# Shaping a nanobody against a YcfA-like protein

The target is a bacterial YcfA-like protein.

Target sequence: MGRLSNISGKQTVKIFEKFGYAVDHQTGSHIILWHESKPILSVPNHKELAPGLLRSLIRQAEITVDEFLGNK

Starting nanobody: QVQLVESGGGVVQTGDSLMLSCTVSGHPFRRSNLGWFRQTPRKQREFVAAIRWSDGDTIYGNSVKGRFTVSRDNAKNMVYLRMNSLKPEDTAVYFCAVLPNDISVGIDADFVPYWGQGTQVTVSS

Here is the predicted structure of the unmutated complex.
Amino acid sequence: MGRLSNISGKQTVKIFEKFGYAVDHQTGSHIILWHESKPILSVPNHKELAPGLLRSLIRQAEITVDEFLGNK
Amino acid sequence: QVQLVESGGGVVQTGDSLMLSCTVSGHPFRRSNLGWFRQTPRKQREFVAAIRWSDGDTIYGNSVKGRFTVSRDNAKNMVYLRMNSLKPEDTAVYFCAVLPNDISVGIDADFVPYWGQGTQVTVSS
Repeated sequence: MGRLSNISGKQTVKIFEKFGYAVDHQTGSHIILWHESKPILSVPNHKELAPGLLRSLIRQAEITVDEFLGNK
Repeated sequence: QVQLVESGGGVVQTGDSLMLSCTVSGHPFRRSNLGWFRQTPRKQREFVAAIRWSDGDTIYGNSVKGRFTVSRDNAKNMVYLRMNSLKPEDTAVYFCAVLPNDISVGIDADFVPYWGQGTQVTVSS
């Protein structure tokens, strides 16, 4: 399960919304996610996110890769 | 939601020091990467300095390295920019900012999620 390839920015945003993040606004090609207690996330609105970036976002959202992928 | 309020700007002379302050609210301060940009009338906002929340590491733009120091006070929810050995070319509006998750030197201002209102610094010759 822990494969993070072929996941878009829009898919990533939808997944993080299930974990309490909200879209705050967009700046350039990035979608800004806000949470009252977790770090602000900047998600590129690309067709596919680099797996390293996605892993970093997941870590900062304080969830596991399995939890993230389980909500695709 | 996120608000940043700068203070400490003013008119000073070449060689002077100045400290800018920024109060941050509406987001957990300890989880915020924070930094400073500056802008002159006909240019894009230029990266000045940043401080990473996770380890406190600092990053500086080449034009200010060795002269400016960024720091933070988690108890007061403040970020600071101490500016030493000021030059006329440091004249600008200085903006406090929340920075993206992955801080790097030369962060593009277009991707900054939150800005303060700005404070003017003018360095006379």

All structures and binding outcomes described here were predicted by computer, and none was measured in an experiment.

## The far end of CDR3

The first variant carried Y114H in the nanobody's CDR3 loop (numbering is sequential along each chain). Tyr114 hydrogen-bonded to the target's Asp24 and lay against that residue, His25, Ile32 and Ile40. Predicted affinity was lower, so the starting design remained the parent sequence, the one on which further replacements were made. The variant could not be placed reliably on the target. Histidine may be too short and polar to both reach the aspartate and cover the isoleucines.

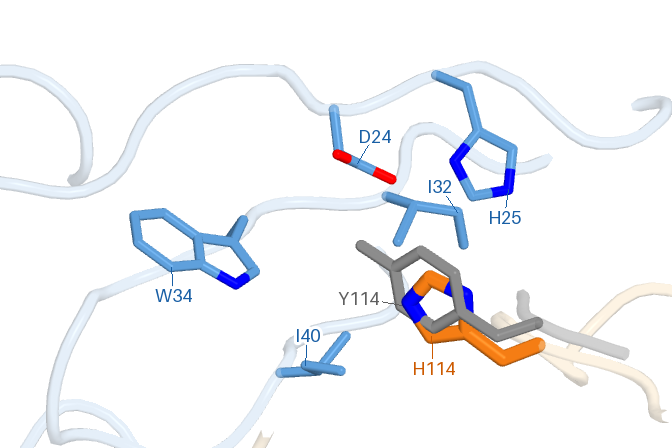
Y114H, with the old side chain in gray, the new one in orange, and target residues Asp24, His25, Ile32, Trp34 and Ile40 in blue. Each close-up shows one of several predicted models, with close polar atoms joined by dashes; the discussion ignores those that don't recur across predictions.

V112K replaced a valine that only grazed the target's Thr27. This lowered predicted affinity, and no dependable binding arrangement emerged. So faint a contact does not explain the loss, though the valine might help support the loop.

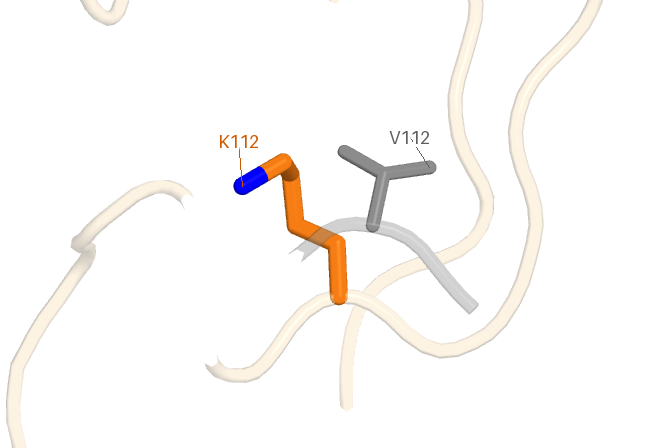
V112K, with no target residue near enough to be drawn.

Next came P113H. The nanobody's Pro113 made a backbone hydrogen bond to the target's His25 and rested against Ile32 and Ile40. Predicted affinity was essentially unchanged, and the parent sequence was kept. The modelled complex was too uncertain to show what the histidine did.

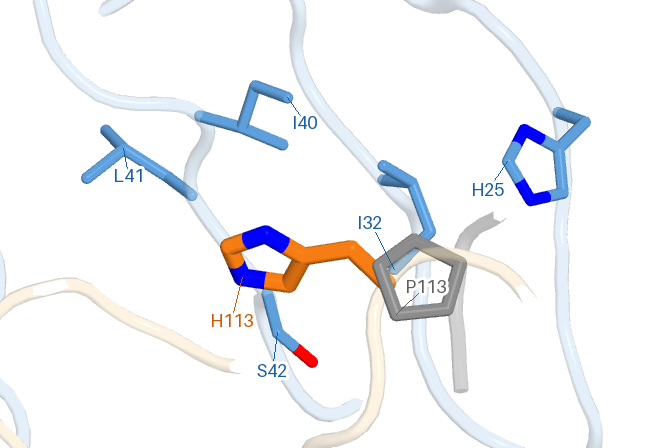
P113H beside target residues His25, Ile32, Ile40, Leu41 and Ser42.

P113S exchanged the same proline, with the same contacts, for serine. Predicted affinity was much higher, and this variant became the parent sequence. Ser113 kept the bond to His25 and the contact with Ile32 but let go of Ile40. Over in CDR1, the nanobody's His27 gained hydrogen bonds to the target's Trp34 and Glu36, while a few other contacts dropped away. A small residue free of proline's ring may have let the whole nanobody settle differently, a benefit the bulkier histidine apparently did not offer.

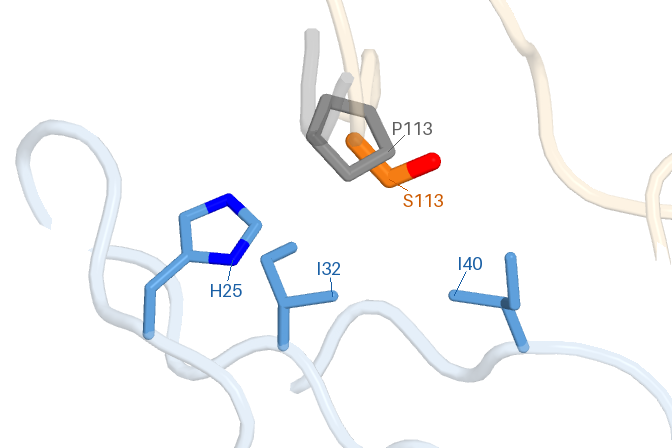
P113S with the target's His25, Ile32 and Ile40.

F111P changed a phenylalanine that leaned on the target's His30 and made a backbone hydrogen bond to Ser42. Predicted affinity came out far lower, with no trustworthy placement of the nanobody. Proline has neither an aromatic ring nor a backbone NH, so it could have disrupted both interactions.

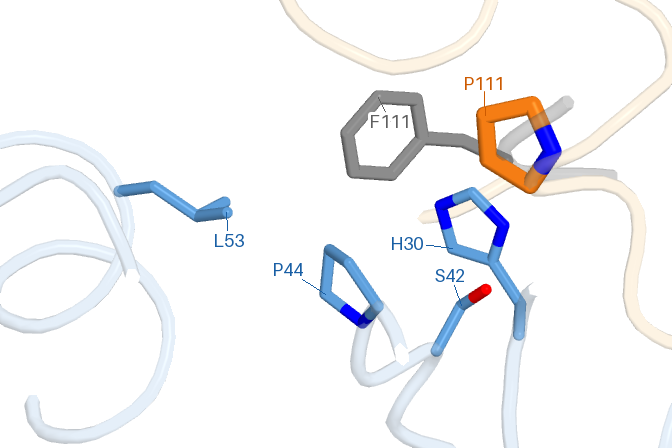
F111P near target residues His30, Ser42, Pro44 and Leu53.

## Across CDR1 and CDR3

One variant combined P28S, V105P and S113P. In the parent sequence, Pro28 touched the target's Ile40, Val105 its Leu53, and Ser113 its His25 and Ile32. The result was a much lower predicted affinity. Ser28 added a hydrogen bond to the backbone of the target's His35, but Pro105 held no lasting contact, and the nanobody's His27 lost its bonds to Trp34 and Glu36. Restoring Pro113 probably contributed, given the earlier single replacement, although the other changes may have mattered too.

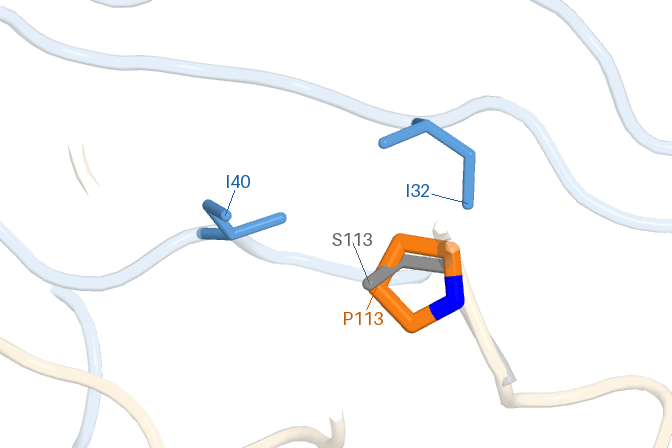
S113P, one of this variant's replacements, with the target's Ile32 and Ile40.

Y114L put leucine in place of the tyrosine, which now bonded to the target's Asp24 and touched His25 and Ile40. Predicted affinity was sharply lower, and the binding mode was unresolved. Hydrophobic bulk alone seems a poor substitute for a flat ring tipped with a hydroxyl.

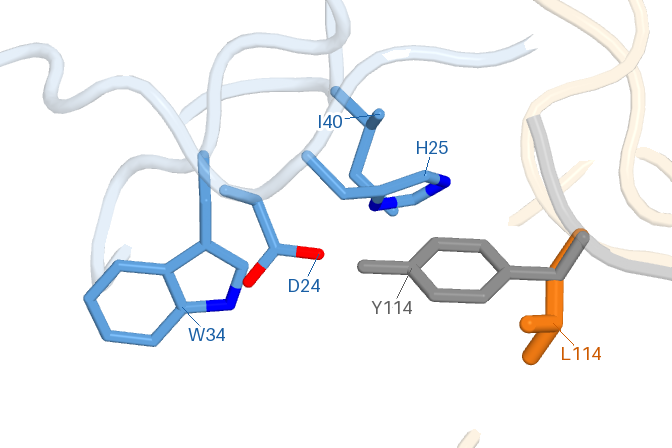
Y114L laid onto the parent sequence's pose, with target residues Asp24, His25, Trp34 and Ile40.

Y114L was then combined with H27W and D110Y. Besides the tyrosine's contacts, this involved His27, which bonded to the target's Trp34 and Glu36, and Asp110, which touched the target's His30 and made a backbone hydrogen bond to it. Again predicted affinity was far lower, and no convincing complex formed. Y114L had been very costly alone, so little can be concluded about the new aromatic residues.

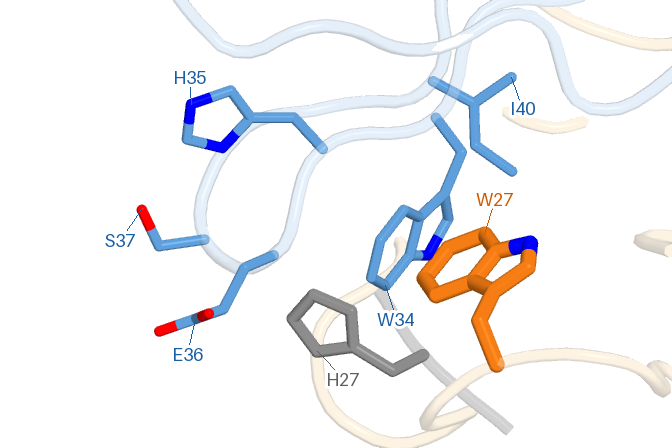
H27W among target residues Trp34, His35, Glu36, Ser37 and Ile40.

H27T, R31V and D102Q altered the same histidine along with two charged nanobody residues. Arg31 formed a salt bridge with the target's Glu62, bonded to the Ser37 backbone and touched Pro39. Asp102 paired with the target's Arg59, bonded to Ser56 and touched Gln60. Together the replacements gave much lower predicted affinity and no reliable structure of the complex. Removing complementary charges is a plausible cause, but the individual effects cannot be separated.

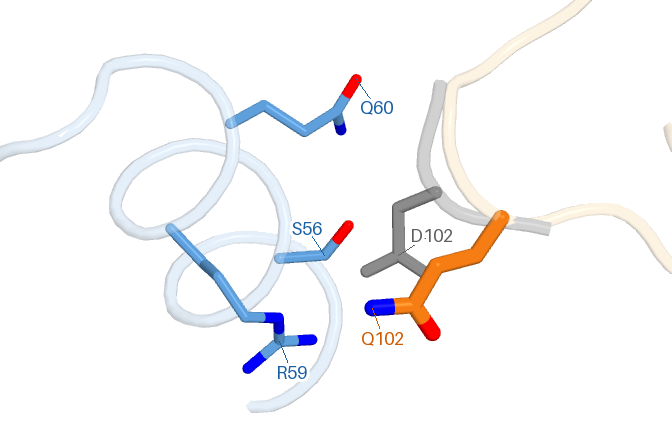
D102Q superimposed on the parent sequence's pose, with the target's Ser56, Arg59 and Gln60.

Y114N returned to the tyrosine that engaged the target's Asp24, His25 and Ile40. Predicted affinity was lower than for the parent sequence. Asn114 merely brushed His25, and contacts shifted along CDR3, with Pro100 meeting the target's Ile40 and Leu41 and Asp102 losing its bond to Ser56. Like histidine and leucine, asparagine probably could not supply tyrosine's combination of reach, surface and hydrogen bonding.

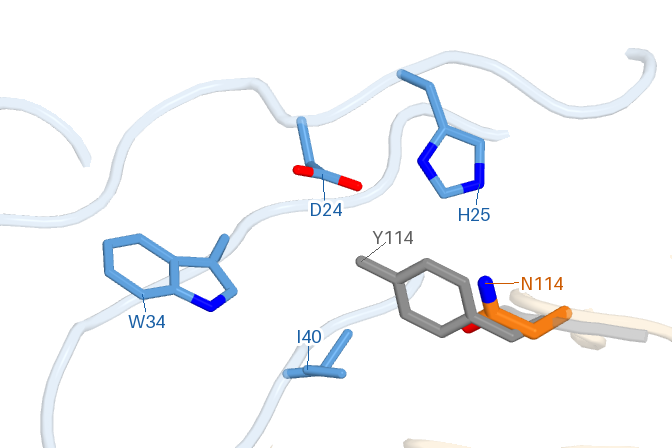
Y114N with target residues Asp24, His25, Trp34 and Ile40.

P100F, V105L and D110N all fell within CDR3. Pro100 had skimmed the target's Gln60, while Val105 met Leu53 and Asp110 met His30. The trio left predicted affinity far lower and the nanobody's position uncertain. Larger side chains or the loss of a rigid proline might have distorted the loop, but no single replacement can be blamed.

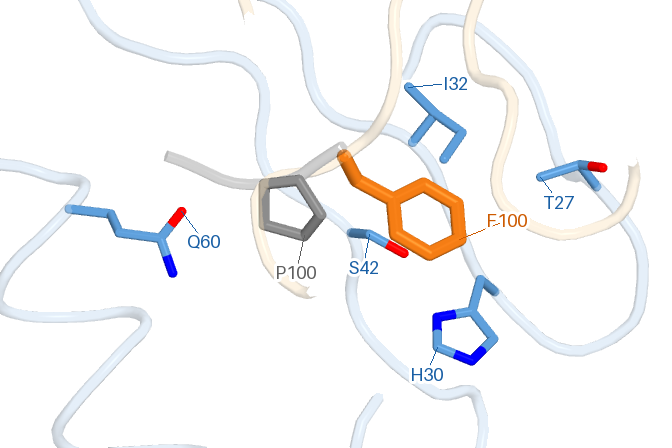
P100F with the target's Thr27, His30, Ile32, Ser42 and Gln60.

Another variant joined P28L, R31K and D110N, affecting the proline beside the target's Ile40, the arginine paired with Glu62 and the aspartate at His30. Its predicted affinity was much lower. Asn110 preserved the contacts with His30, whereas neither Leu28 nor Lys31 engaged the target consistently. That points tentatively to CDR1, where keeping a positive charge was not enough to keep the salt bridge in this variant.

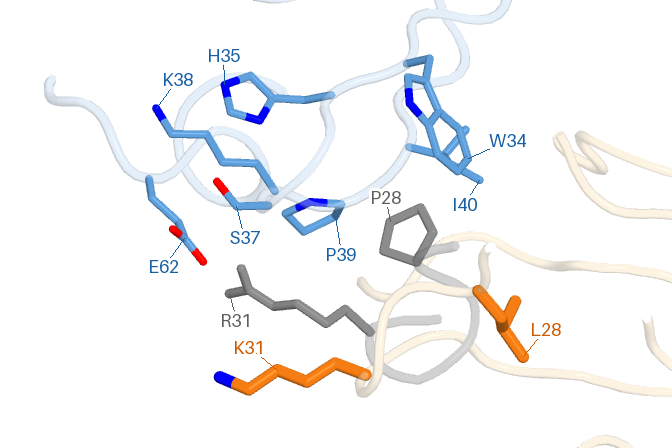
P28L and R31K with target residues including Trp34, Ser37, Pro39, Ile40 and Glu62.

R31Y changed only the arginine that contacted the target's Ser37, Pro39 and Glu62. This lowered predicted affinity greatly. Tyr31 lay against Lys38 and Pro39 but made neither the salt bridge nor the hydrogen bond, and the nanobody's His27 lost its hydrogen bonds too. Surface contact apparently could not make up for arginine's charged, hydrogen-donating tip.

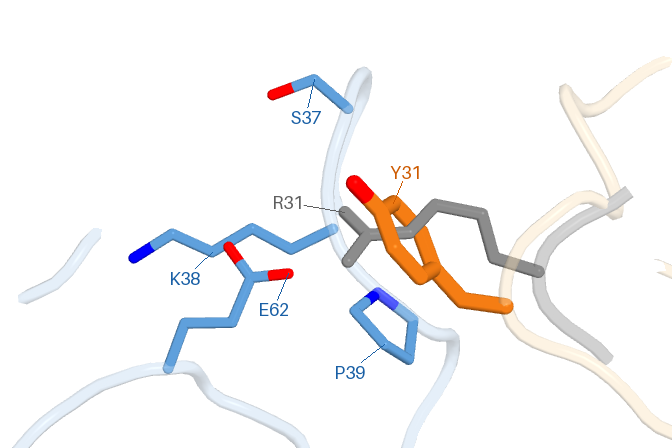
R31Y beside the target's Ser37, Lys38, Pro39 and Glu62.

## The valines of CDR3

V105T gave the nanobody a polar side chain where valine touched the target's Leu53. Predicted affinity held about level, and the replacement was not carried forward. Thr105 still met Leu53, likely because threonine has nearly the same branched shape. Contacts gained elsewhere, with the target's Trp34 and Gln60, brought no clear benefit.

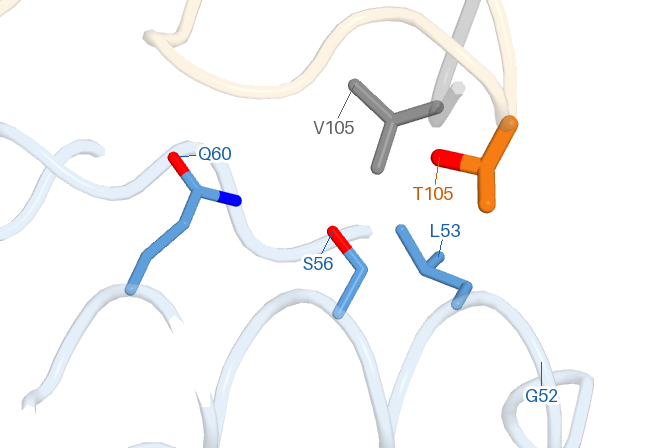
V105T with target residues Gly52, Leu53, Ser56 and Gln60.

V112F enlarged a valine that had only glancing contact with the target's Thr27 and Ile32. Predicted affinity was far lower, and no well-defined complex was found. As with lysine here, the target contacts offer no explanation. Both residues are larger than valine, so the loop itself may lack room for them.

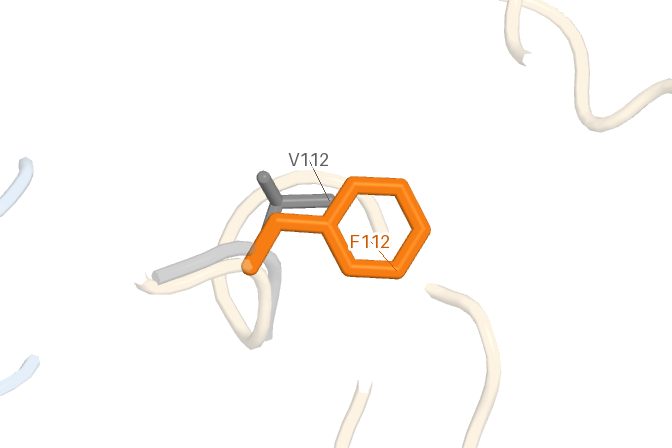
V112F, with no target residue within drawing distance.

## The loops around target residues Pro39 and Gln60

S32N lengthened a CDR1 serine that had no persistent contact with the target. Predicted affinity was much higher, making this the new parent sequence. Asn32 nestled against the target's Pro39 and Ile40 and hydrogen-bonded to the Ile40 backbone. The nanobody's Arg31 also picked up a contact with Lys38, although His27 lost touch with Glu36. The longer amide side chain probably bridged a gap that serine could not.

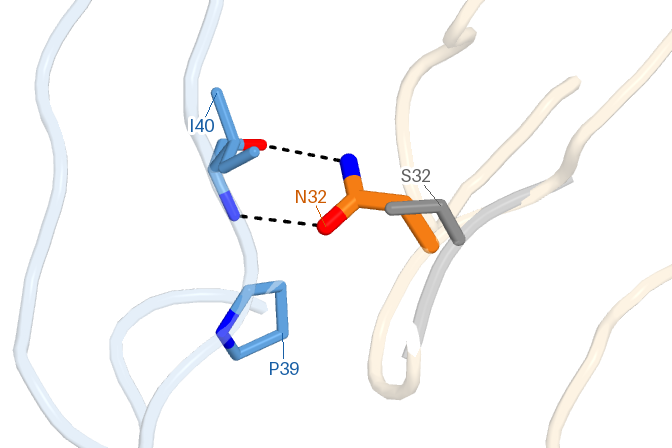
S32N next to the target's Pro39 and Ile40.

S54E, N101G and D102E came together. Ser54, in CDR2, had no regular partner on the target. Asn101 touched the target's Pro39 and Gln60, with a backbone bond to the latter, and Asp102 engaged Ser56, Arg59 and Gln60. Predicted affinity was higher, and all three replacements entered the parent sequence.

Gly101 kept the backbone bond, Glu102 retained the aspartate's interactions while also lying against Arg59, and Glu54 found no stable contact. The nanobody's Gln1 and His27 gained hydrogen bonds to the target's Asp24. A longer acid beside a flexible glycine may fit better, but none of these replacements was tested alone.

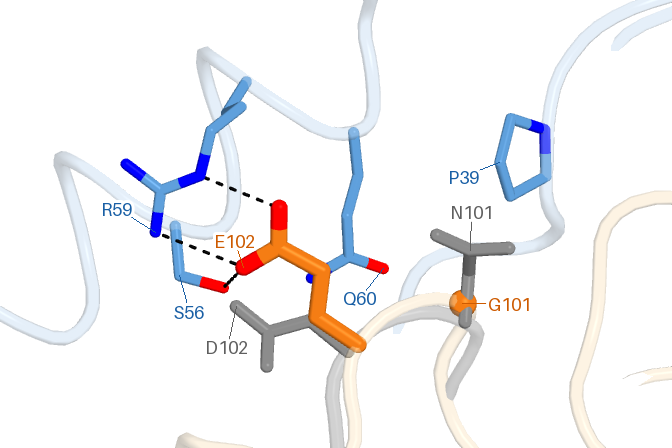
N101G and D102E with target residues Pro39, Ser56, Arg59 and Gln60.

R31Q substituted a neutral amide for the arginine that spanned the target's Ser37, Lys38 and Pro39 and paired with Glu62. Much lower predicted affinity followed. Gln31 still touched Pro39 and hydrogen-bonded to Glu62, but the salt bridge and the Ser37 bond were gone, as were the bonds from Gln1 and His27 to Asp24. Taken with R31Y, this suggests that both charge and reach matter here.

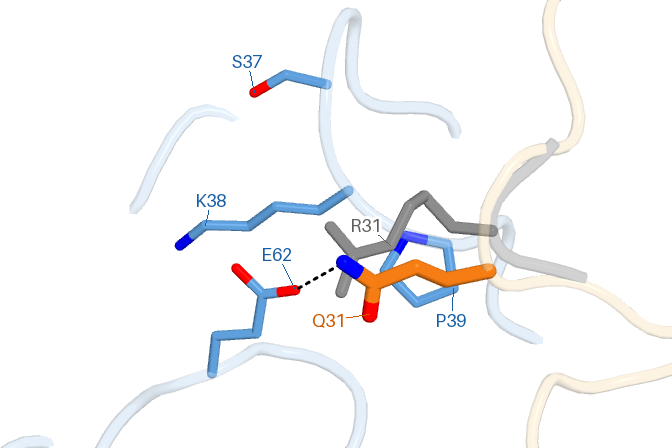
R31Q with the target's Ser37, Lys38, Pro39 and Glu62.

## The patch around target residue His30

F111R replaced the phenylalanine, which by now sat against the target's His30, Pro44 and Leu53 and still made its backbone bond to Ser42. Predicted affinity was far lower, and the variant had no clear binding position. A flexible, charged side chain is probably ill suited to this largely nonpolar patch, and like proline it lacks the aromatic face.

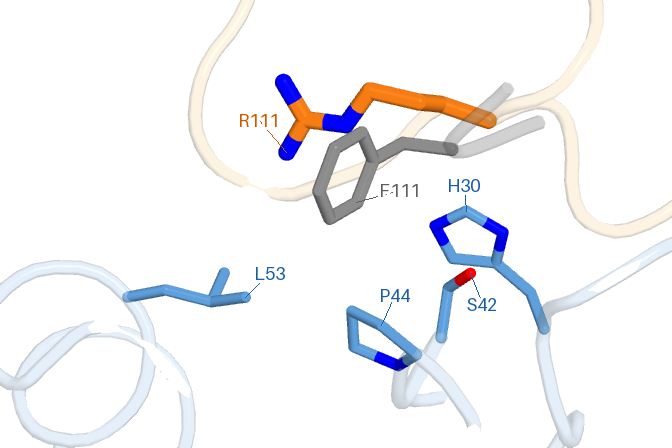
F111R among target residues His30, Ser42, Pro44 and Leu53.

## What this target wants from a binder

The best design overall carried S32N, S54E, N101G, D102E and P113S. Its predicted affinity was much higher than that of the starting nanobody, and its interface was modelled with confidence.

Final sequence: QVQLVESGGGVVQTGDSLMLSCTVSGHPFRRNNLGWFRQTPRKQREFVAAIRWEDGDTIYGNSVKGRFTVSRDNAKNMVYLRMNSLKPEDTAVYFCAVLPGEISVGIDADFVSYWGQGTQVTVSS

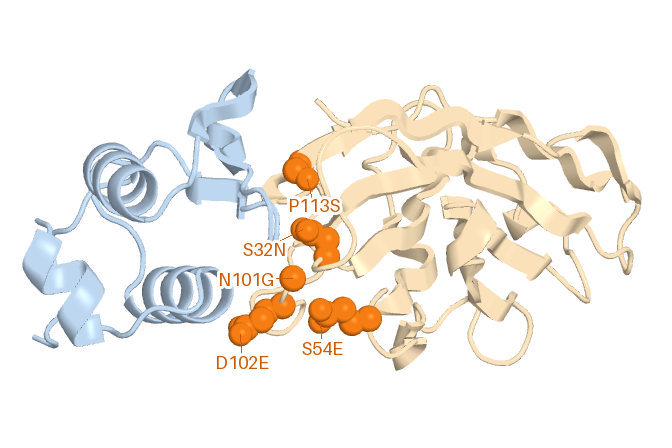
The whole final complex, with the target in pale blue, the nanobody in pale orange and the side chains that differ from the start as orange spheres.

The predictions favor a binder with aromatic anchors in CDR3: Phe111 against the target's His30, Pro44 and Leu53, and Tyr114 covering His25, Ile32 and Ile40 while bonding to Asp24. Between those anchors they favor compact residues, with valine at 112 and serine over proline or histidine at 113.

In CDR1, they favor Arg31 to pair with the target's Glu62, and Asn32 to reach the backbone of its Ile40. An acid at binder position 102 complements the target's Arg59, although the preference for glutamate was seen only alongside Gly101 and Glu54. Binder position 105 accepted either valine or threonine.

The changes to avoid, by these predictions, are stripping the aromatic ring from position 111, shrinking Tyr114, neutralizing Arg31 and enlarging Val112. That valine hardly met the target, yet both of its replacements lowered predicted affinity, so a residue with little contact is not necessarily free to change.